Client: My target is a bacterial PIN domain-containing protein. The site spans several strands and the loops and helices beside them.

Target sequence: MNLLLDTHALIWAANEPEKLPSAVRSAIEDPDNHIWISAVSAIEVAIKFRIGKLEGADELAKRFETVIAGFGFDQLPISVAHASLAGLLPFDHRDPFDRILIAQSQIEQYALVSNEKLFDQLGVIRFW

Starting nanobody: EVQLVESGGGLVQAGESLRLSCAASGSVHSIGLAGWYRQPPGKQREGVAAIDPDGSALYAESVKGRFAISKANAKNTVYLQMNSLRPEDTAVYYCKVLVGVPGYWGQGTQVTVSS

Folding the sequences together gives this model.
């Protein structure tokens, strides 16, 4: 299964895996699953670190690519198609980071790992 | 344009089985990522199971080992086999299918499990 983590799920998987539901943690650790990390999570983590809102995940912010590779997670770049769809999505959710994740989940056909129940109304298959 | 039709719901006794179907029609070349959701009475909709294009599946903890998601690509249909049903499985069940962009919902089918 191809799984796209949202930024909160990534932070928990990297720093506080006990906060993940057991089914989510098992799915992330299953070697038959491919875990994808969007470039949008890199910018969100970097911003949270810069403004002092990233508790206990300093290494993720400072060495993002190295840390996610160490977990066996794959990088998902943002394409023009991803960004264009994110801007056009016909719903009121204004967070551009969330809109990019939703667009990537739809285009790539990756299940979105997120505790945000609002995403169930936004055209993705969410796992939590 | 894609239309989804769920079927197979109904009233059953605890411990019995049901098989739900979700048939996709319209501009459908193949079913991609798909899932089943349910909305219990007075509760928010929750995810039940998902299946990817390759047939790999994920399940909510509450249904793992009892429910099985599958698909028949030739029929553009997603299935949910529900075994060992319990009263807490009572809900309206919805399928969701990602056929290109955007994803589509069905209208829902009622499953009622009496004790």
């Amino acid at each position: 299964m191809n799984l796209l983590l949202d930024t909160h799920a990534l932070i928990w998987a990297a720093n506080e895996p006990e906060k993940l539901p057991s089914a989510v943690r098992s799915a992330i650790e299953d070697p038959d699953n491919h875990i994808w990390i969007s470039a949008v999570s890199a910018i969100e983590v970097a911003i949270k670190f810069r403004i002092g809102k990233l508790e206990g995940a300093d290494e993720l912010a400072k060495r993002f690519e190295t840390v996610i590779a160490g977990f066996g997670f794959d990088q998902l770049p943002i394409s023009v198609a991803h960004a264009s769809l994110a801007g056009l999505l016909p719903f009121d959710h204004r967070d551009p980071f969330d809109r990019i994740l939703i667009a990537q989940s739809q285009i790539e056909q990756y299940a979105l790992v997120s505790n945000e129940k609002l995403f169930d109304q936004l055209g993705v298959i969410r796992f939590w | 344009e894609v239309q989804l039709v769920e079927s197979g719901g109904g009233l059953v006794q605890a411990g019995e089985s049901l098989r739900l179907s979700c048939a996709a029609s319209g501009s459908v070349h193949s079913i991609g990522l798909a899932g089943w959701y349910r909305q219990p009475p007075g509760k928010q909709r929750e995810g039940v199971a998902a299946i990817d294009p390759d047939g790999s599946a994920l399940y909510a903890e509450s249904v793992k080992g009892r429910f099985a998601i599958s698909k028949a690509n030739a029929k553009n249909t997603v299935y949910l086999q529900m075994n060992s049903l319990r009263p807490e499985d009572t809900a309206v069940y919805y399928c969701k299918v990602l056929v290109g962009v955007p994803g589509y919902w069905g209208q829902g089918t009622q499953v009622t499990v009496s004790s």

Consultant: The structures and the shifts in binding described here are all computed, not measured. Numbering runs sequentially along each chain, without an antibody scheme. At the start, the binder's Leu33, Lys96 and Leu98 gather around target Ile125, while its Leu58 rests on target Met1, Leu3 and Phe127. Each candidate is built on and compared with the best design so far, the reference.

Client: What happens with phenylalanine in place of Val101 and arginine in place of Gly103, both in CDR3?

Consultant: That candidate is predicted to bind worse. Val101 lies against target Leu85 and Gln106, and Gly103 grazes target Gly123. The larger side chains may not fit, but the modelled placement is too uncertain to tell.

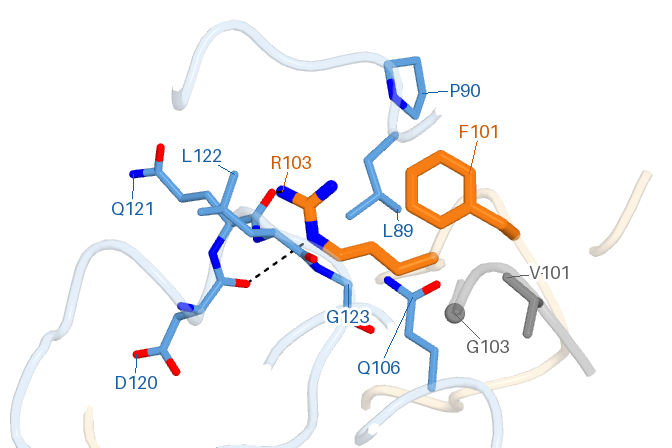
Phenylalanine in place of Val101 and arginine in place of Gly103 near target Gln106 and Gly123, with old side chains gray, new ones orange and target residues blue. Dashes in these pictures mark polar contacts in a single prediction; the text goes by what most predictions agree on, which may be fewer bonds.

Client: And threonine in place of Ile31 in CDR1, with valine in place of Ala50 in CDR2?

Consultant: This is predicted to bind better and becomes the reference. Ala50 hardly reaches target Met1 and Ile125, whereas valine meets both, plus Phe127. Fuller coverage of this hydrophobic patch is the likely reason, since neither residue at 31 makes steady contact, though the changes come together.

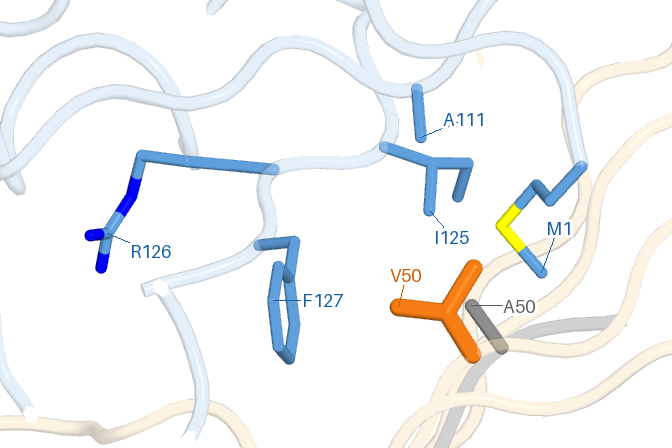
Valine in place of Ala50, with target Met1, Ile125 and Phe127.

Client: How about serine in place of Leu33 in CDR1 and glutamate in place of Leu98 in CDR3?

Consultant: The pair is predicted to bind far worse. Leu33 covers target Ala111 and Ile125, and Leu98 leans on target Gln106 and Gln109. No reliable pose emerges, but a small polar group and a charge seem poor substitutes for that nonpolar bulk.

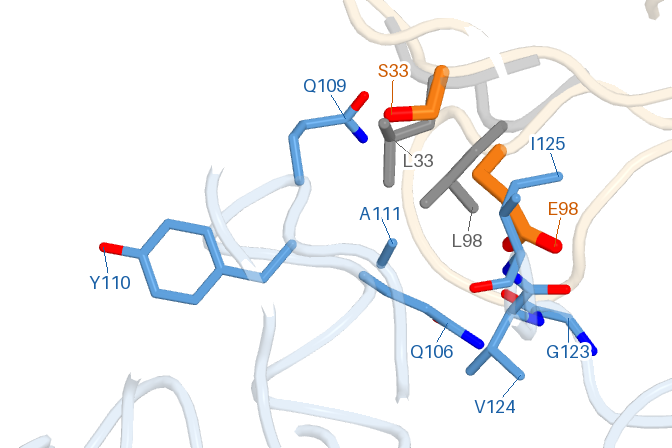
Serine in place of Leu33 and glutamate in place of Leu98, overlaid on the reference pose near target Gln109 and Ile125.

Client: What about isoleucine in place of Asp52, methionine in place of Leu58 and tyrosine in place of Leu98?

Consultant: Predicted binding is far worse. In the reference's CDR2, Asp52 touches target Met1, and Leu58 sits among target Met1, Leu3, Ala27 and Phe127. Three contacting side chains change shape at once, and without a dependable pose none can be singled out.

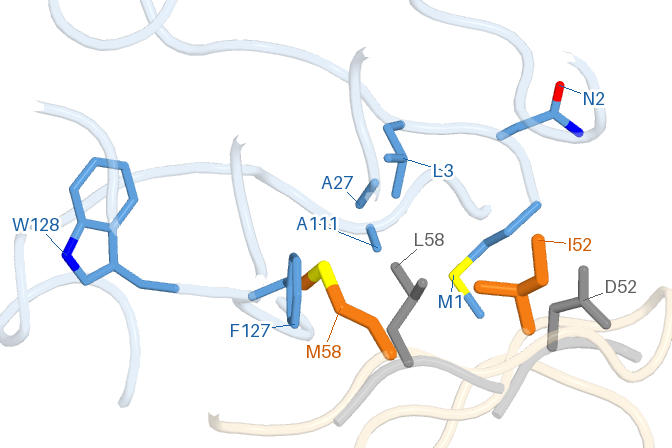
Isoleucine in place of Asp52 and methionine in place of Leu58, overlaid on the reference pose near target Met1, Leu3 and Phe127.

Client: Suppose it has glutamine in place of Ala34 and threonine in place of Asp52?

Consultant: That too is predicted to bind far worse. Ala34, in CDR1, just brushes target Ile125 and may have little room for a longer side chain. Threonine could also disturb the contact with target Met1, but the candidate's placement is unresolved.

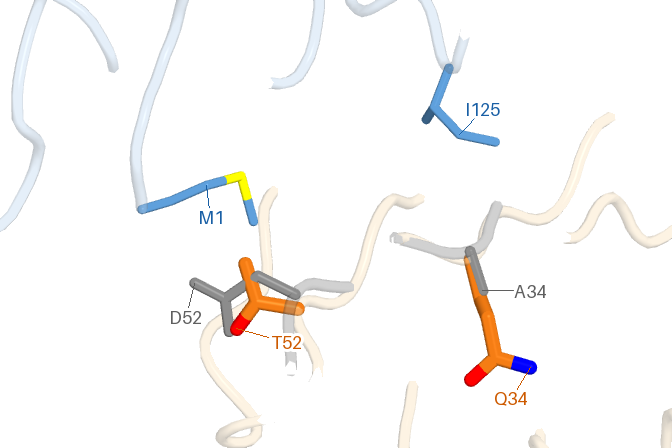
Glutamine in place of Ala34 and threonine in place of Asp52, with target Met1 and Ile125.

Client: Methionine in place of Ser56 in CDR2, with threonine in place of Lys96 in CDR3?

Consultant: It is predicted to bind about the same, so the reference stays. Methionine meets target Met1 more fully than serine does. Threonine still touches target Ile125 but loses lysine's hydrogen bonds to the backbone of target Asp120 and Val124. Elsewhere, binder Tyr37 gains a hydrogen bond to that aspartate, and binder Leu33 loses its backbone bond to target Gln109. Gains and losses may cancel.

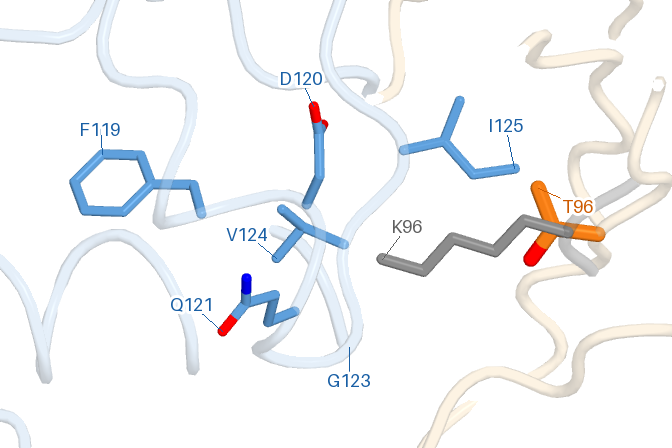
Threonine in place of Lys96, with target Asp120, Val124 and Ile125.

Client: And arginine in place of Lys96, with serine in place of Gly100?

Consultant: Predicted binding is essentially unchanged, and neither change is kept. Arginine retains the charge but loses the lysine's hydrogen bonds, only skimming target Asp120 and Ile125. Position 100 makes no lasting contact either way. A new backbone hydrogen bond between binder Gly103 and target Gln121 may compensate.

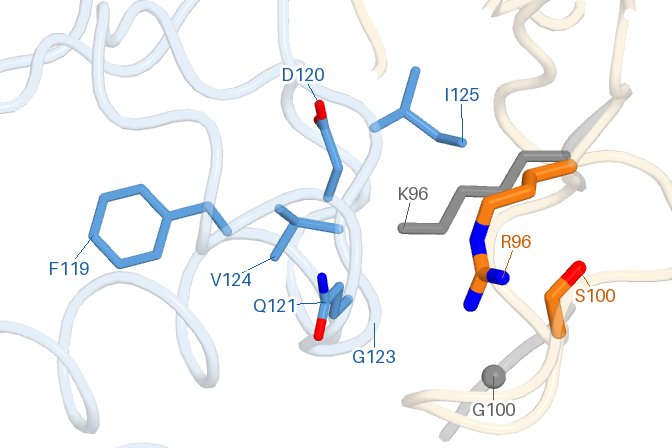
Arginine in place of Lys96 and serine in place of Gly100, with target Asp120, Gln121 and Ile125.

Client: How does tryptophan in place of Leu33 fare, with leucine in place of Ile51?

Consultant: This candidate is predicted to bind far worse. Tryptophan keeps the old contacts and adds target Met1 and Tyr110, but binder Leu98 loses target Gln106 and Gln109. Position 51, in CDR2, gives up a faint touch on target Met1. The big ring may displace its neighbors, or Leu51 may unsettle CDR2.

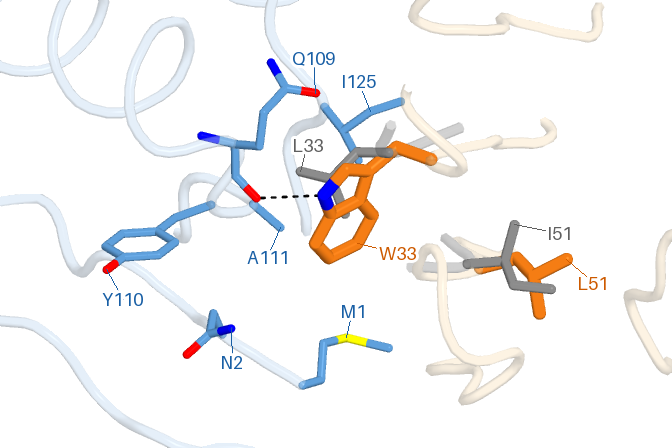
Tryptophan in place of Leu33 and leucine in place of Ile51, with target Met1, Gln109 and Tyr110.

Client: What of glutamine in place of Leu33, alanine in place of Val50 and asparagine in place of Asp52?

Consultant: The trio is predicted to bind far worse. Leu33 and Val50 both cover target Ile125, while Val50 and Asp52 meet target Met1. The new contacts are uncertain, but making one hydrophobic residue polar and shrinking another plausibly leaves this patch poorly covered.

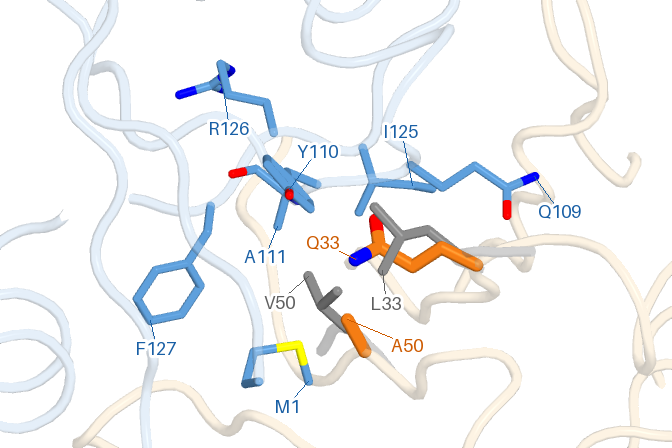
Glutamine in place of Leu33 and alanine in place of Val50, with target Met1, Ala111 and Ile125.

Client: And threonine in place of Ala57, asparagine in place of Gly100 and glutamine in place of Pro102?

Consultant: With these, the nanobody is predicted to bind better, and all three enter the reference. Their own contacts don't explain it: position 57 in CDR2 still only grazes target Met1, and neither CDR3 position makes steady contact. The effect may be indirect, as binder Gln44 gains a hydrogen bond to target Lys117 and binder Lys96 one to the backbone of target Leu122, although some packing is lost elsewhere.

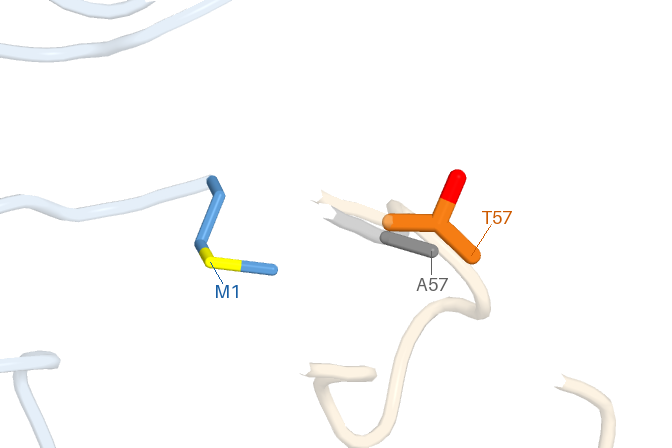
Threonine in place of Ala57, with target Met1.

Client: Within CDR2, what about isoleucine in place of Leu58 and lysine in place of Tyr59?

Consultant: That is predicted to bind worse. Isoleucine keeps target Met1 and Phe127 but loses Leu3, perhaps because it branches closer to the backbone than leucine. Position 59 has only marginal contact before and after, though the new charge could also matter.

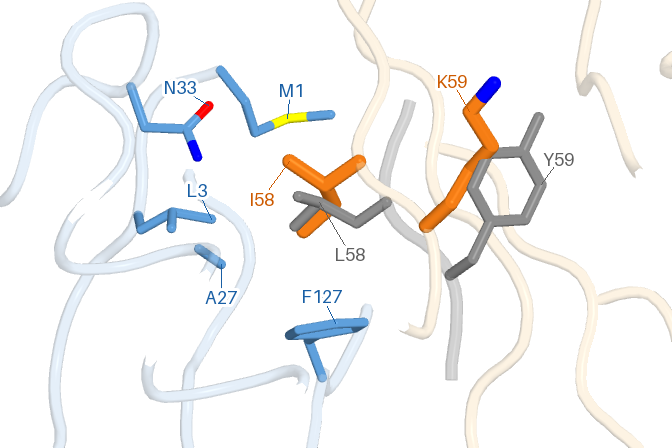
Isoleucine in place of Leu58 and lysine in place of Tyr59, with target Met1, Leu3 and Phe127.

Client: Methionine in place of Ala34, glutamine in place of Leu58 and isoleucine in place of Tyr59?

Consultant: Far worse binding is predicted. Gln58 gains a hydrogen bond to target Asn33 but loses target Leu3, and its amide probably suits the greasy surroundings poorly. Positions 34 and 59 still scarcely reach the target, so any harm there may arise within the nanobody.

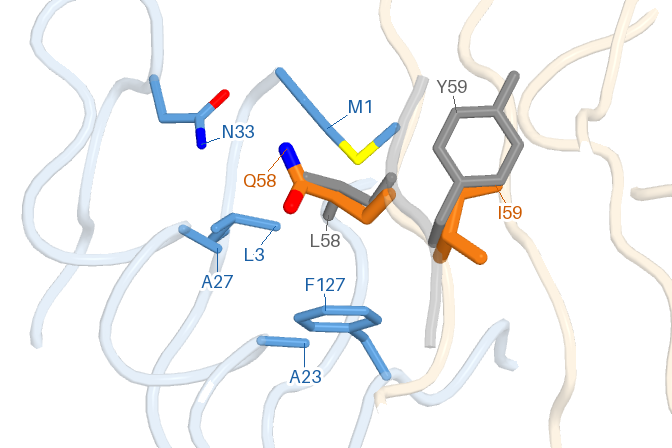
Glutamine in place of Leu58 and isoleucine in place of Tyr59, with target Leu3, Asn33 and Phe127.

Client: What follows from alanine in place of Val50, threonine in place of Val101 and valine in place of Gln102?

Consultant: The candidate is predicted to bind far worse. Alanine only brushes target Met1 and Ile125, where valine sits snugly, and binder Leu58 loses target Leu3. The two CDR3 positions have little or no contact either way. That points to position 50 without isolating it.

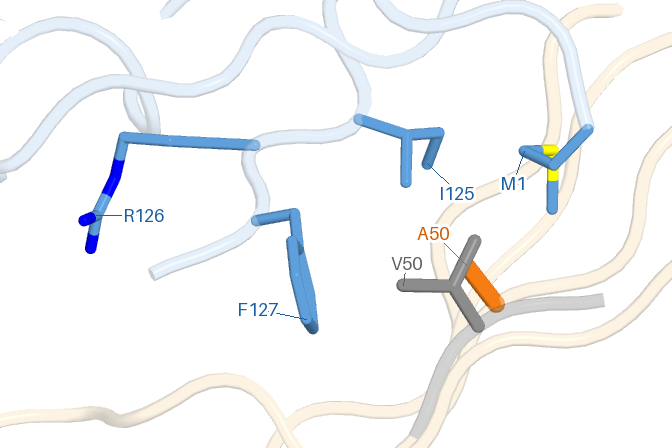
Alanine in place of Val50, with target Met1, Ile125 and Phe127.

Client: And serine in place of Asp52, with isoleucine in place of Leu58?

Consultant: This one is predicted to bind worse. Serine preserves the contact with target Met1, and binder Ser56 gains a hydrogen bond to that residue's backbone. Ile58 again misses target Leu3, which strengthens the inference that leucine's shape matters.

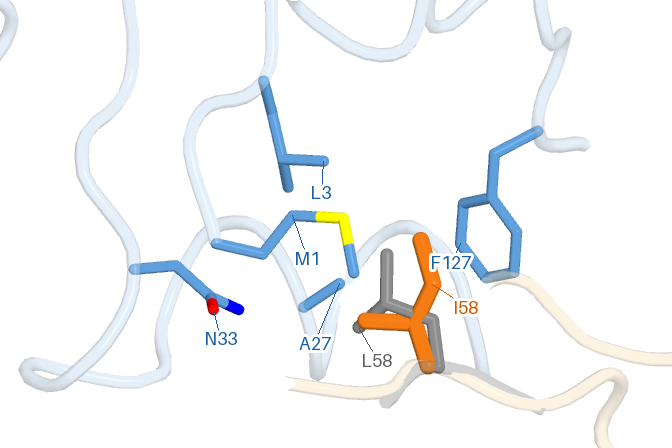
Isoleucine in place of Leu58, with target Met1, Leu3 and Phe127.

Client: How about arginine in place of Gly35 in CDR1 and phenylalanine in place of Leu98?

Consultant: It is predicted to bind far worse. Where glycine hardly touches, arginine reaches target Ile125 and Phe127 and bonds to the backbone of Arg126. Phenylalanine keeps target Ile125 and adds Ser105, Gln106, Gln109 and Val124. However, binder Tyr37 loses its hydrogen bond to target Arg126, and binder Val50 loses target Ile125. The added bulk seems to displace more useful contacts.

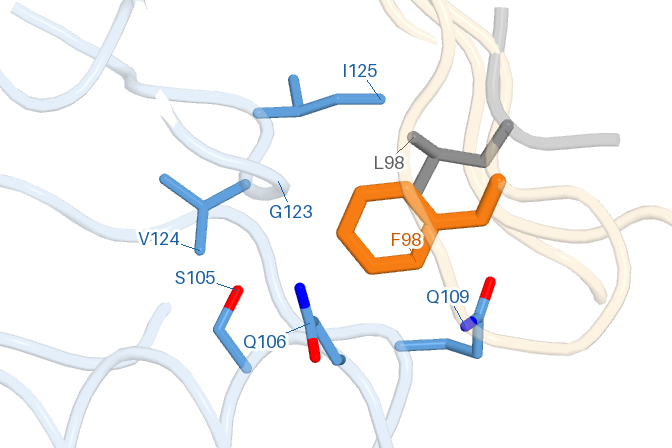
Phenylalanine in place of Leu98, with target Gln106, Gln109 and Ile125.

Client: What about phenylalanine in place of His29 in CDR1 and asparagine in place of Gly103?

Consultant: The pair is predicted to bind better, giving a new reference. Asparagine settles against target Gly123, which glycine only grazes, while position 29 has no steady contact in either form. Binder Thr31 gains a backbone hydrogen bond to target Gln109, though binder Leu33 slips off target Gln109 and Tyr110. A modest side chain at 103 may fill a gap, but a shift in CDR1 could also contribute.

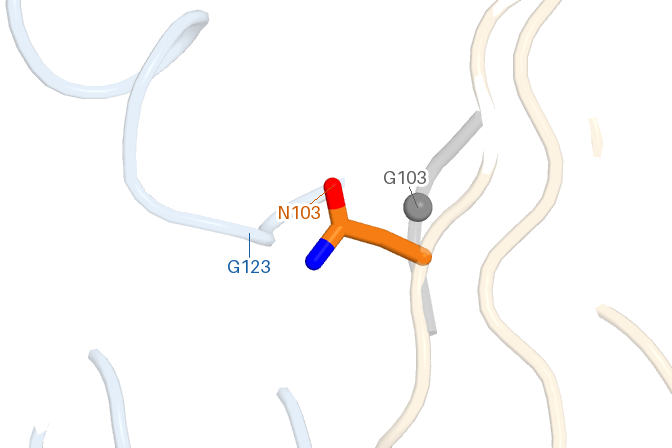
Asparagine in place of Gly103, with target Gly123.

Client: And arginine in place of Asn100, with threonine in place of Val101?

Consultant: Predicted binding is about level, so the reference stands. Position 100 bonds to target Gln109 through its backbone, which arginine can do too. Threonine keeps target Leu85 but loses Ile107, and binder Thr31 loses its hydrogen bond, apparently at little net cost.

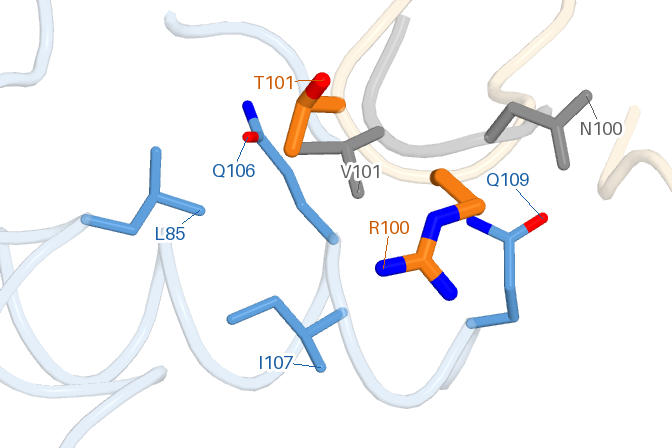
Arginine in place of Asn100 and threonine in place of Val101, with target Leu85, Ile107 and Gln109.

Client: Which design comes out best?

Consultant: The current reference, which carries Phe29, Thr31, Val50, Thr57, Asn100, Gln102 and Asn103. It is predicted to bind far better than the start, with a confidently modelled interface.

Its sequence: EVQLVESGGGLVQAGESLRLSCAASGSVFSTGLAGWYRQPPGKQREGVAVIDPDGSTLYAESVKGRFAISKANAKNTVYLQMNSLRPEDTAVYYCKVLVNVQNYWGQGTQVTVSS

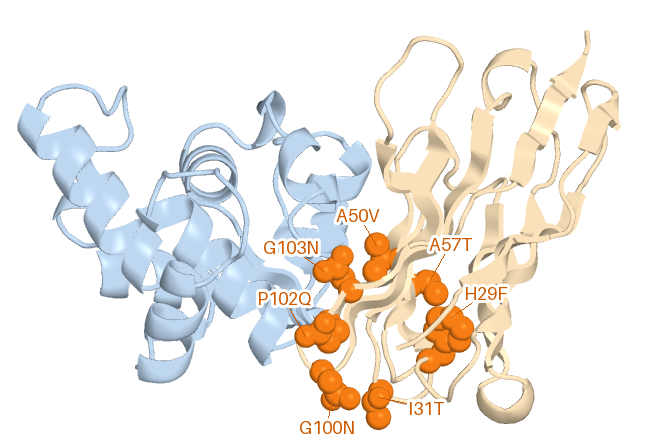
The whole final complex, with the target pale blue, the binder pale orange and side chains that differ from the start as orange spheres.

Client: So what does this target want from a binder?

Consultant: The predictions favor medium-sized hydrophobic side chains over the target's Met1, Leu3, Ala111, Ile125 and Phe127: leucine at binder position 33, valine at 50 and leucine at 58. Around them, binder Tyr37 and Lys96 hydrogen-bond to the target's backbone, while binder Leu98 and Asn103 rest on target Gln106 and Gly123 respectively. Binder positions 56, 96 and 100 appear more tolerant.

The predictions disfavor polar replacements at 33 or 58, isoleucine at 58, alanine at 50, and extra bulk at 33, 34, 35 or 98, even when it adds contacts. Because every candidate combines changes, each of these preferences remains an inference.